# Side-chain swaps in a minibinder against aminodeoxychorismate synthase component 2

The target was aminodeoxychorismate synthase component 2.

Target sequence: MLLLIDNYDSFTWNLYQYFCELGAEVVVKRNDEVTLAEISTLAPAKLVISPGPCTPSEAGISLAAIEHFAGKLPILGVCLGHQAIAQAFGATIIRAEKVMHGKTSAISHNNSGVFRGLNNPLTVTRYHSLIIDSATLPDSFDITAWTDKREIMGIRHREMDLEGVQFHPESILSEQGHQLLANFLSR

Starting binder sequence: GKELAKRLIIEQRQTFDYYLGKFYDIQVEAAEEGDKKKFNKAYEASEKLGKANLKIVKELKKFV

Co-folded model of the target and the binder:
């Protein structure tokens, strides 16, 4: 069973749909309607932190869930969830140079984690005004994907099964979104 | 036919992705204004659309 923490984001249901199409059993809980104890009782095999329109600090249980469950089960963060993973480990989240509203970008990646076997460059859809400040990303994370302007588009912890992507693999305009999410499900 | 069903799935997902973007814009605007009611209405609309889209795509796949 995969637990999807919903940060009150319209794209959560696209992400839910993609996981269901891949055969996952998905339970959705809003970030203010579940506790760490309840998550432990649900005993999910995997945890996903959804996109959201706010900052990681305003994303309810998302930071606490990352901090508590990191290293205990696979965790994927999408957009806001990616930022929350970085922030939970000490990175600063700053405004992006350019706000992206439904624009595609070609990104480079290192063929690791969720990017294993995907096209390189990969076309992805971006919906964000915030980004990880690359100077503040802890050495415990690899940068797994980036734009030609060196914007971080993917991170992966060196020792834990803990990954994030800044873009929206659940958008139909994103290349290989199902395969990216299947790479996460296969762990 | 099979090819028509495949095309309709693509068109349905494109339409759904378009409306999710619009509700996202409304949510961001509501958050900036501190308008919780508008924020929740946009979120609830996207939730309803998501469940409907999943069902529509599932039914179309029976013809693929």
């Amino acid at each position: 069973m995969l637990l999807l923490i919903d940060n009150y984001d319209s794209f959560t249901w696209n992400l839910y749909q993609y996981f269901c199409e891949l055969g996952a059993e998905v339970v959705v809980k809003r970030n203010d309607e579940v506790t760490l104890a309840e998550i432990s009782t649900l005993a999910p095999a995997k945890l996903v932190i959804s996109p959201g329109p706010c900052t990681p600090s305003e994303a309810g249980i998302s930071l606490a869930a990352i901090e508590h469950f990191a290293g205990k089960l696979p965790i994927l963060g999408v957009c806001l969830g990616h930022q929350a993973i970085a922030q939970a480990f000490g990175a600063t989240i700053i405004r992006a140079e350019k706000v992206m509203h439904g624009k595609t970008s070609a990104i480079s990646h290192n063929n690791s984690g969720v990017f294993r076997g995907l096209n390189n460059p990969l076309t992805v859809t971006r919906y964000h005004s915030l980004i990880i400040d690359s100077a503040t990303l802890p050495d415990s994370f690899d940068i797994t994907a980036w734009t030609d302007k060196r914007e971080i588009m993917g991170i992966r912890h060196r020792e834990m099964d803990l990954e994030g992507v800044q873009f929206h693999p659940e958008s139909i305009l994103s290349e290989q979104g199902h395969q990216l999410l299947a790479n996460f499900l296969s762990r | 036919g099979k090819e028509l069903a495949k095309r309709l799935i693509i068109e349905q997902r494109q339409t759904f992705d378009y409306y999710l973007g619009k509700f996202y814009d409304i949510q961001v605007e509501a958050a900036e204004e501190g308008d919780k009611k508008k924020f929740n209405k946009a979120y609830e609309a996207s939730e309803k659309l998501g469940k409907a889209n999943l069902k529509i795509v599932k039914e179309l796949k029976k013809f693929v």

All structures and binding outcomes described here were predicted by computation, and none was measured.

## 1. R13L and D17S

Swapping R13L and D17S together in the binder's first helix lowered computed binding relative to the starting design, which served as the reference. Arg13 had formed a salt bridge with target Glu21, while Asp17 had hydrogen-bonded to target Asn14 and rested against Ile172. The new design could not be placed reliably on the target. Loss of these polar links was a plausible cause, although the two swaps were not separated.

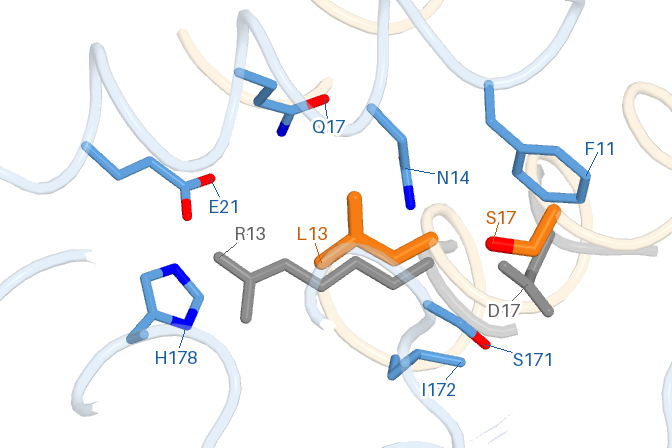
The R13L and D17S swaps, with old side chains in gray, new ones in orange and target residues, including Asn14, Glu21 and Ile172, in blue. These views use one predicted model apiece and draw its polar contacts as dashes; only those that persist from model to model count as bonds in the text.

## 2. L54I

With L54I in the second helix, computed binding went up, and this design became the reference. Isoleucine lay against target Tyr16 and Gln17, as leucine had. Elsewhere, binder Tyr24 gained a hydrogen bond to the backbone of target Tyr127, and binder Gln27 and Lys51 met target Pro53 and Trp13, respectively. Moving the side chain's branch closer to the backbone may have let the binder settle more snugly.

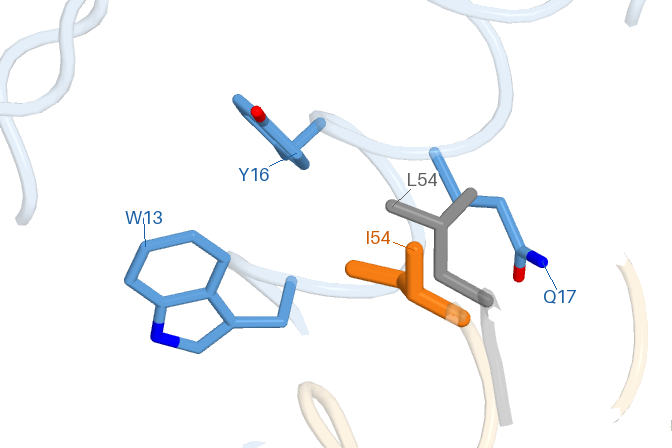
The L54I swap beside target Trp13, Tyr16 and Gln17.

## 3. Q27F

The Q27F swap in the first helix sent computed binding sharply down. Gln27 had hydrogen-bonded to the backbone of target Tyr8 and Ser10 and touched Pro53, whereas phenylalanine only leaned on Ser10. Binder Tyr24 also lost its bond to target Tyr127. The backbone of this target loop appeared to need a polar partner, a role that a phenyl ring cannot fill.

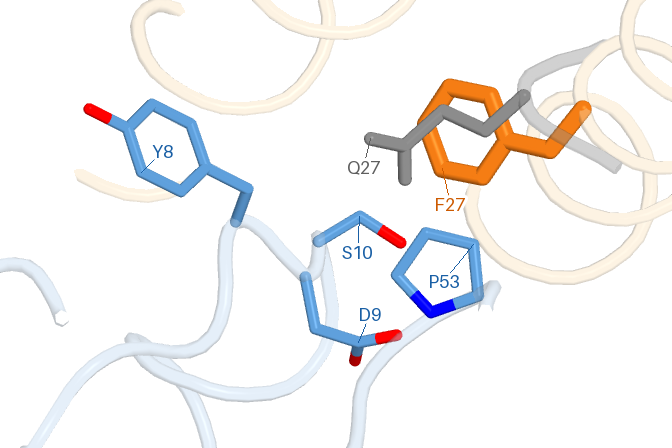
The Q27F swap with target Tyr8, Asp9, Ser10 and Pro53.

## 4. E47W

Computed binding fell steeply with E47W in the second helix. Glu47 had lain against target Trp13 and formed a salt bridge with Arg30. Tryptophan kept the Trp13 contact, and binder Glu44 took over the bridge. In the other helix, binder Arg13 and Asp17 lost their packing against target Ile172 and Ser171, respectively, suggesting that the bulky indole had shifted the binder's seating.

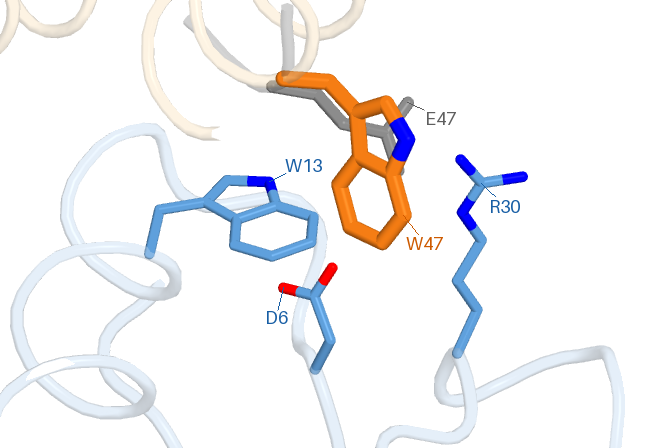
The E47W swap near target Asp6, Trp13 and Arg30.

## 5. I54S

The design carrying I54S showed a large drop in computed binding. Serine replaced isoleucine's packing against target Tyr16 and Gln17 with a hydrogen bond to Gln17, while binder Asn53 lost its own bond to that residue. A small hydroxyl side chain apparently could not make up for the nonpolar surface that had covered this part of the target helix.

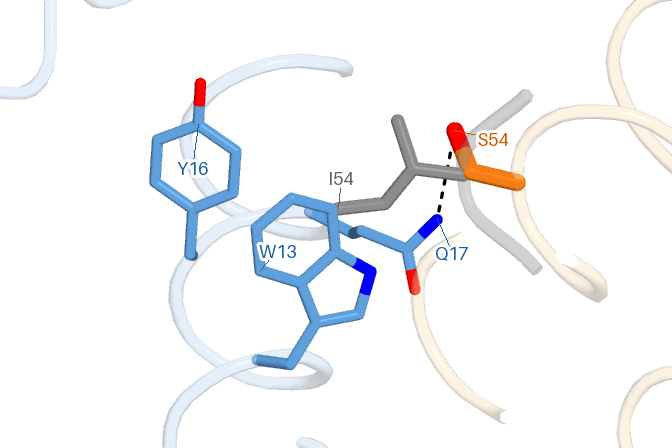
The I54S swap facing target Trp13, Tyr16 and Gln17.

## 6. R13S and L20Y

When R13S and L20Y were combined in the first helix, computed binding went down. Ser13 still touched target Ile172 but offered no salt bridge to Glu21. Leu20 had sat against target Ser10, Phe11 and Asn14, with a backbone hydrogen bond to Ser10. Tyrosine instead bonded to target Asp9 and contacted Phe11 and Tyr127. The missing charge, the larger ring or both could have been responsible.

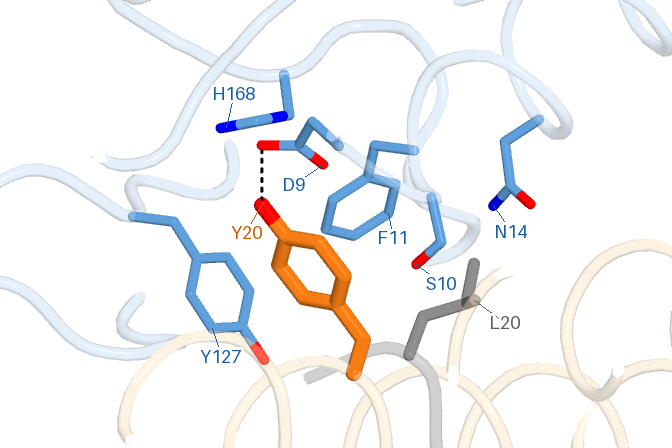
The L20Y swap among target Asp9, Ser10, Phe11, Asn14 and Tyr127.

## 7. E47A

The E47A swap left computed binding about level, and it was not carried forward. Alanine only grazed target Trp13, but binder Glu44 again paired with target Arg30, and binder Phe39 reached target Cys54. Glu47 thus seemed dispensable, perhaps because a neighbor could supply its charge. This also pointed to tryptophan's bulk as the likelier problem in design 4.

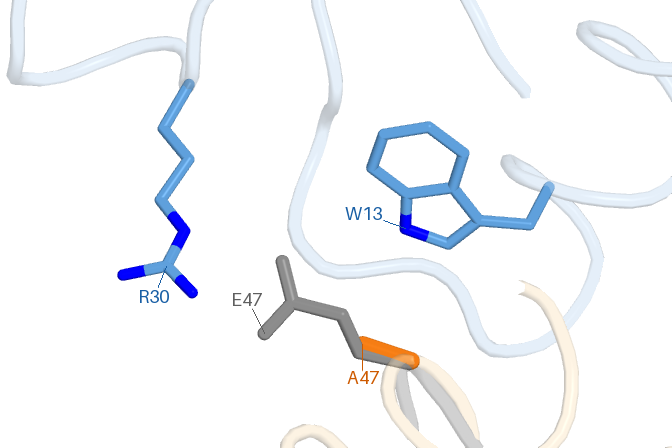
The E47A swap beside target Trp13 and Arg30.

## 8. Y43R

A steep decline in computed binding followed Y43R in the second helix. Tyr43 had hydrogen-bonded to target Asp6 and Arg30 while nestling against Tyr8 and Arg30. No dependable model of the new complex emerged. Arginine removed the combination of ring and hydroxyl, and it may also have brought a positive charge unfavorably close to target Arg30.

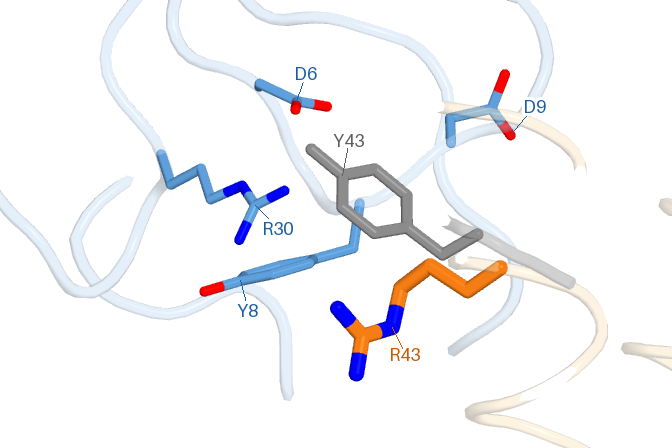
The Y43R swap with target Asp6, Tyr8, Asp9 and Arg30.

## 9. R13A

On its own, R13A brought computed binding down. Alanine retained the contact with target Ile172 but lost the salt bridge to Glu21, and no other contacts changed. This single swap indicated that the long, charged side chain mattered. Losing arginine could therefore have explained at least part of the declines in designs 1 and 6.

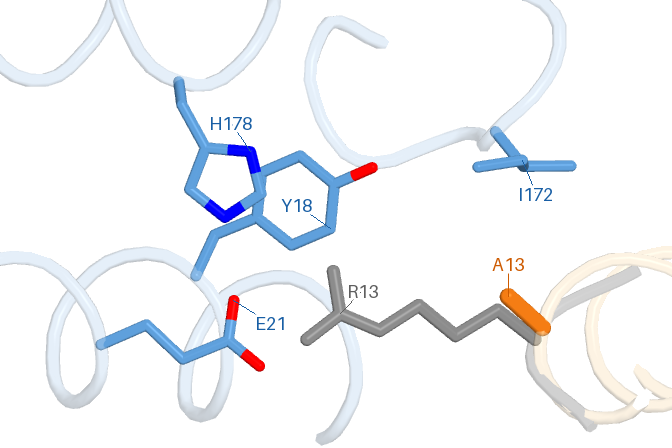
The R13A swap near target Tyr18, Glu21 and Ile172.

## 10. D17M and K51Y

Computed binding went far down with D17M in the first helix and K51Y in the second. In the reference, Asp17 hydrogen-bonded to target Ser171 and lay against Ser171 and Ile172, while Lys51 rested on target Trp13. The new design's position was too uncertain to assign contacts. Methionine probably could not replace aspartate's hydrogen bonding, but crowding by tyrosine might also have contributed.

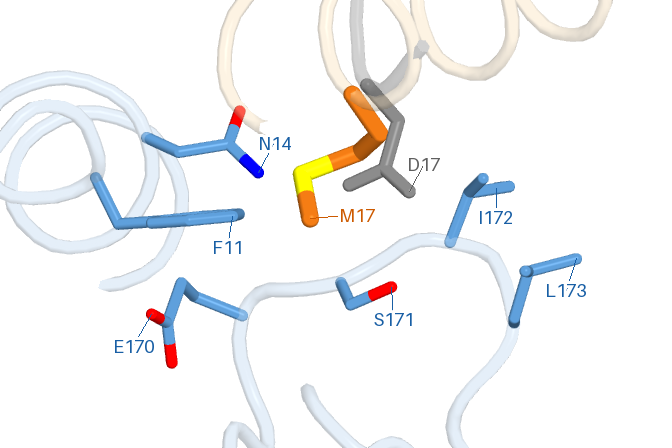
The D17M swap, laid onto the earlier design's pose, with target Asn14, Ser171 and Ile172.

## 11. F16Q and F23N

Together, F16Q and F23N in the first helix raised computed binding, and both entered the reference. Phe16 had simply pressed against target Asn14, whereas glutamine hydrogen-bonded to it. Binder residue 23 made only glancing contact with target Ser10 in either form. Binder Val28 gained contact with target Pro53, and binder Leu20 lost contact with target Asn14. Pairing two amides offered a reasonable explanation, but neither swap was tested alone.

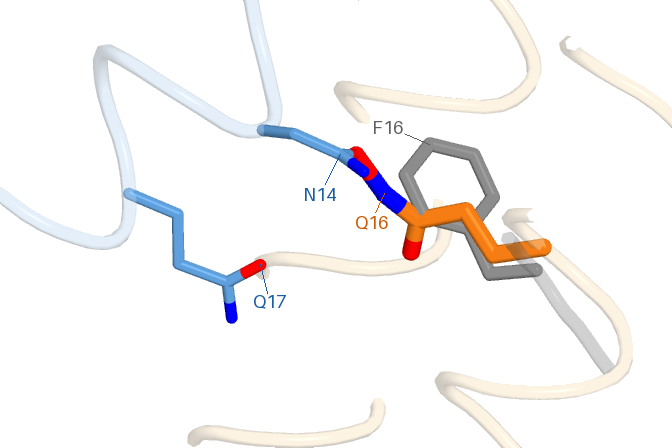
The F16Q swap beside target Asn14 and Gln17.

## 12. V28D

The V28D swap, late in the first helix, reduced computed binding. Valine had covered target Pro53, whereas aspartate left it and scarcely reached target His101. Binder Tyr24 and Gln27 lost their Pro53 contacts as well. A carboxylate was probably a poor neighbor for the nonpolar proline ring, loosening the cluster around it.

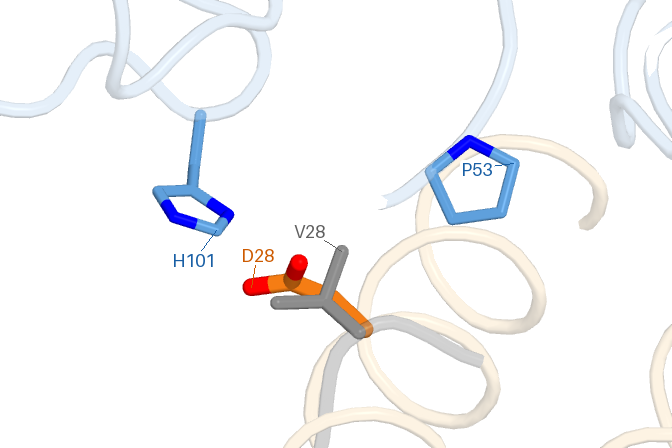
The V28D swap with target Pro53 and His101.

## 13. Q14L

Computed binding rose with Q14L in the first helix, making this design the reference. Both glutamine and leucine lay against target Ile172, and no contacts changed elsewhere, so the contact pattern alone did not explain the gain. Leucine may simply have been a better hydrophobic match for the isoleucine on this target loop.

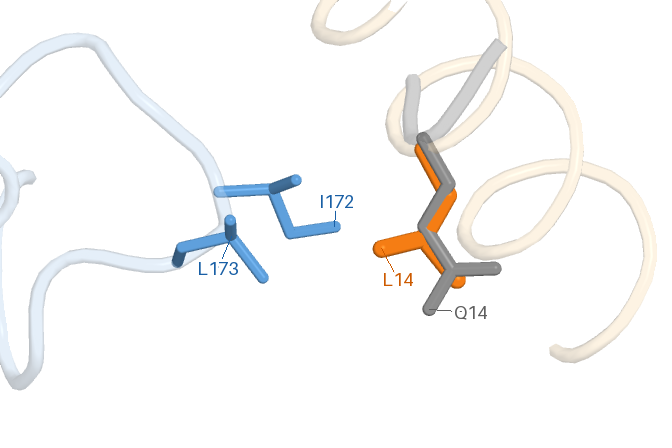
The Q14L swap next to target Ile172 and Leu173.

## 14. Q16H and S46I

Pairing Q16H in the first helix with S46I in the second drove computed binding down substantially. Histidine preserved the hydrogen bond to target Asn14. Isoleucine still touched target Ser10 but lost the hydrogen bond that Ser46 had made to it. Binder Tyr43 gained packing against target Asp6, while binder Asp17 lost packing against target Ser171. Crowding at position 46 was plausible, though a cost from histidine could not be excluded.

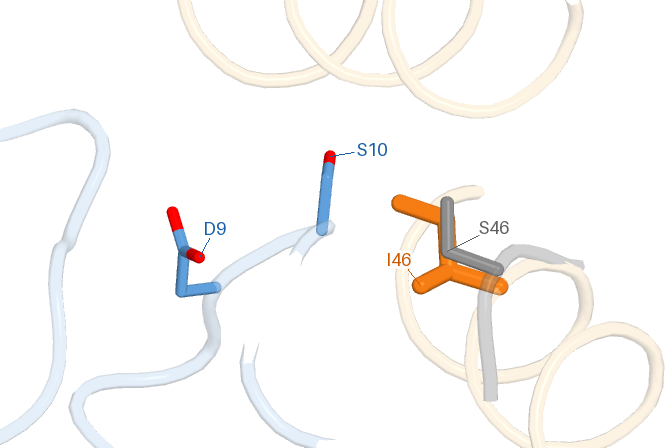
The S46I swap beside target Asp9 and Ser10.

## 15. R13K

With R13K, computed binding went down. Lysine kept both the salt bridge to target Glu21 and the contact with Ile172. However, binder Asp17 no longer packed against target Ser171, and binder Tyr24 lost its hydrogen bond and packing with target Tyr127. Positive charge alone seemed insufficient, and arginine's longer reach and broad guanidinium group may have held the helix in a better position.

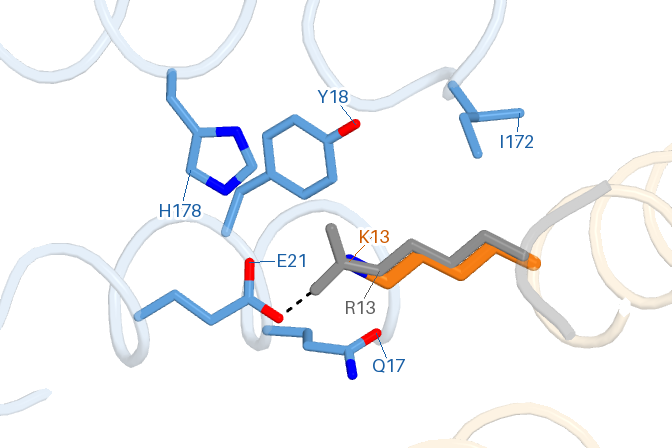
The R13K swap among target Gln17, Tyr18, Glu21 and Ile172.

## 16. I54H

The I54H swap lowered computed binding. In the reference, Ile54 touched target Trp13, Tyr16 and Gln17. Histidine gave up Trp13, kept the other two, reached Cys20 and hydrogen-bonded to Gln17. Binder Val57 and Lys61 also met target Gln17 and Glu21, respectively. As with serine, the added hydrogen bond did not appear to compensate for losing a well-fitted aliphatic side chain.

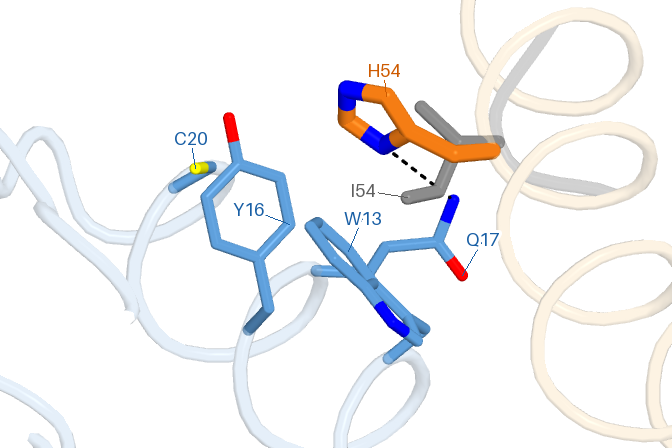
The I54H swap facing target Trp13, Tyr16, Gln17 and Cys20.

## 17. L20A

Computed binding went up with L20A, and the swap was kept. Leu20 had packed only against target Phe11 in the reference. Alanine touched both Phe11 and Ser10 and restored the backbone hydrogen bond to Ser10, while binder Arg13 gained a hydrogen bond to target Gln17. The smaller side chain probably let the first helix approach the target more closely.

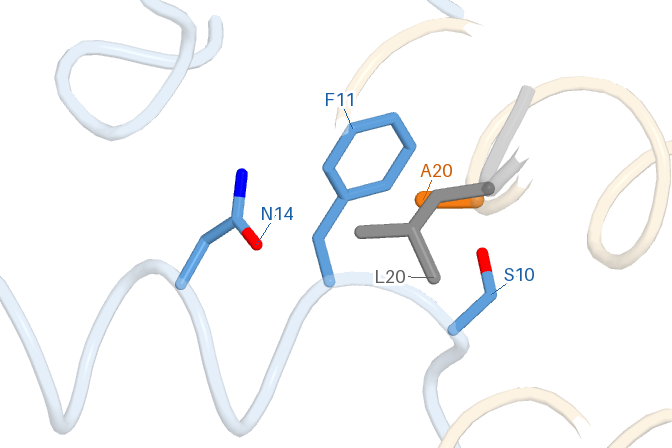
The L20A swap with target Ser10, Phe11 and Asn14.

## The best design

Design 17 ranked best overall, with computed binding far above that of the start. It carried Q14L, F16Q, L20A, F23N and L54I, and its interface was predicted with confidence.

Final binder sequence: GKELAKRLIIEQRLTQDYYAGKNYDIQVEAAEEGDKKKFNKAYEASEKLGKANIKIVKELKKFV

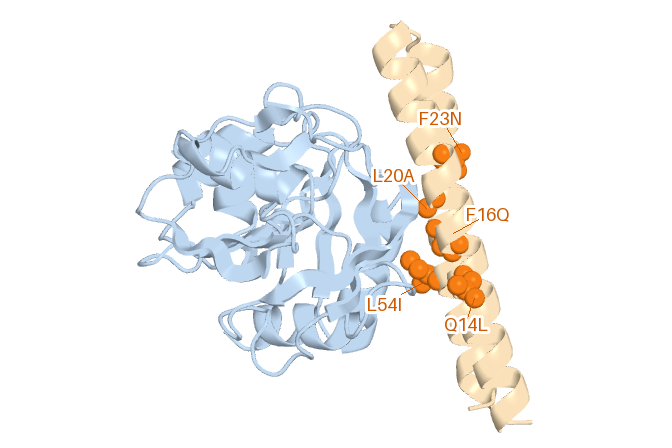
The whole final complex, with the target in pale blue, the binder in pale orange and the side chains that differ from the start as orange spheres.

## What the target wanted from a binder

Along the binder's first helix, the predictions favored polar anchors interspersed with compact nonpolar side chains. The anchors were Arg13 for target Glu21 and Gln17, and Gln27 for the backbone around target Tyr8. The best design also used Gln16 for target Asn14 and Asp17 for target Asn14, Ser171 and Ile172, although these two positions were changed only in paired swaps. The preferred nonpolar residues were Leu14 against target Ile172, a small Ala20 against target Ser10 and Phe11, and Val28 against target Pro53. Binder Tyr24 lay against target Pro53 and Tyr127, and binder Asp25 bonded to target His101, but neither was varied.

On the second helix, the predictions favored Tyr43, a hydrogen-bonding aromatic residue among target Asp6, Tyr8 and Arg30, and Ile54, a branched aliphatic residue across target Trp13, Tyr16 and Gln17. A small serine at position 46 appeared to suit target Ser10, again on paired evidence. Position 47 accepted glutamate or alanine.

The single swaps to avoid, according to the predictions, were alanine or even lysine at binder position 13, phenylalanine at 27, aspartate at 28, arginine at 43, tryptophan at 47, and serine or histidine at 54. Overall, computed binding seemed to depend more on matching each side chain's size and polarity to its patch of the target than on adding bulk or contacts.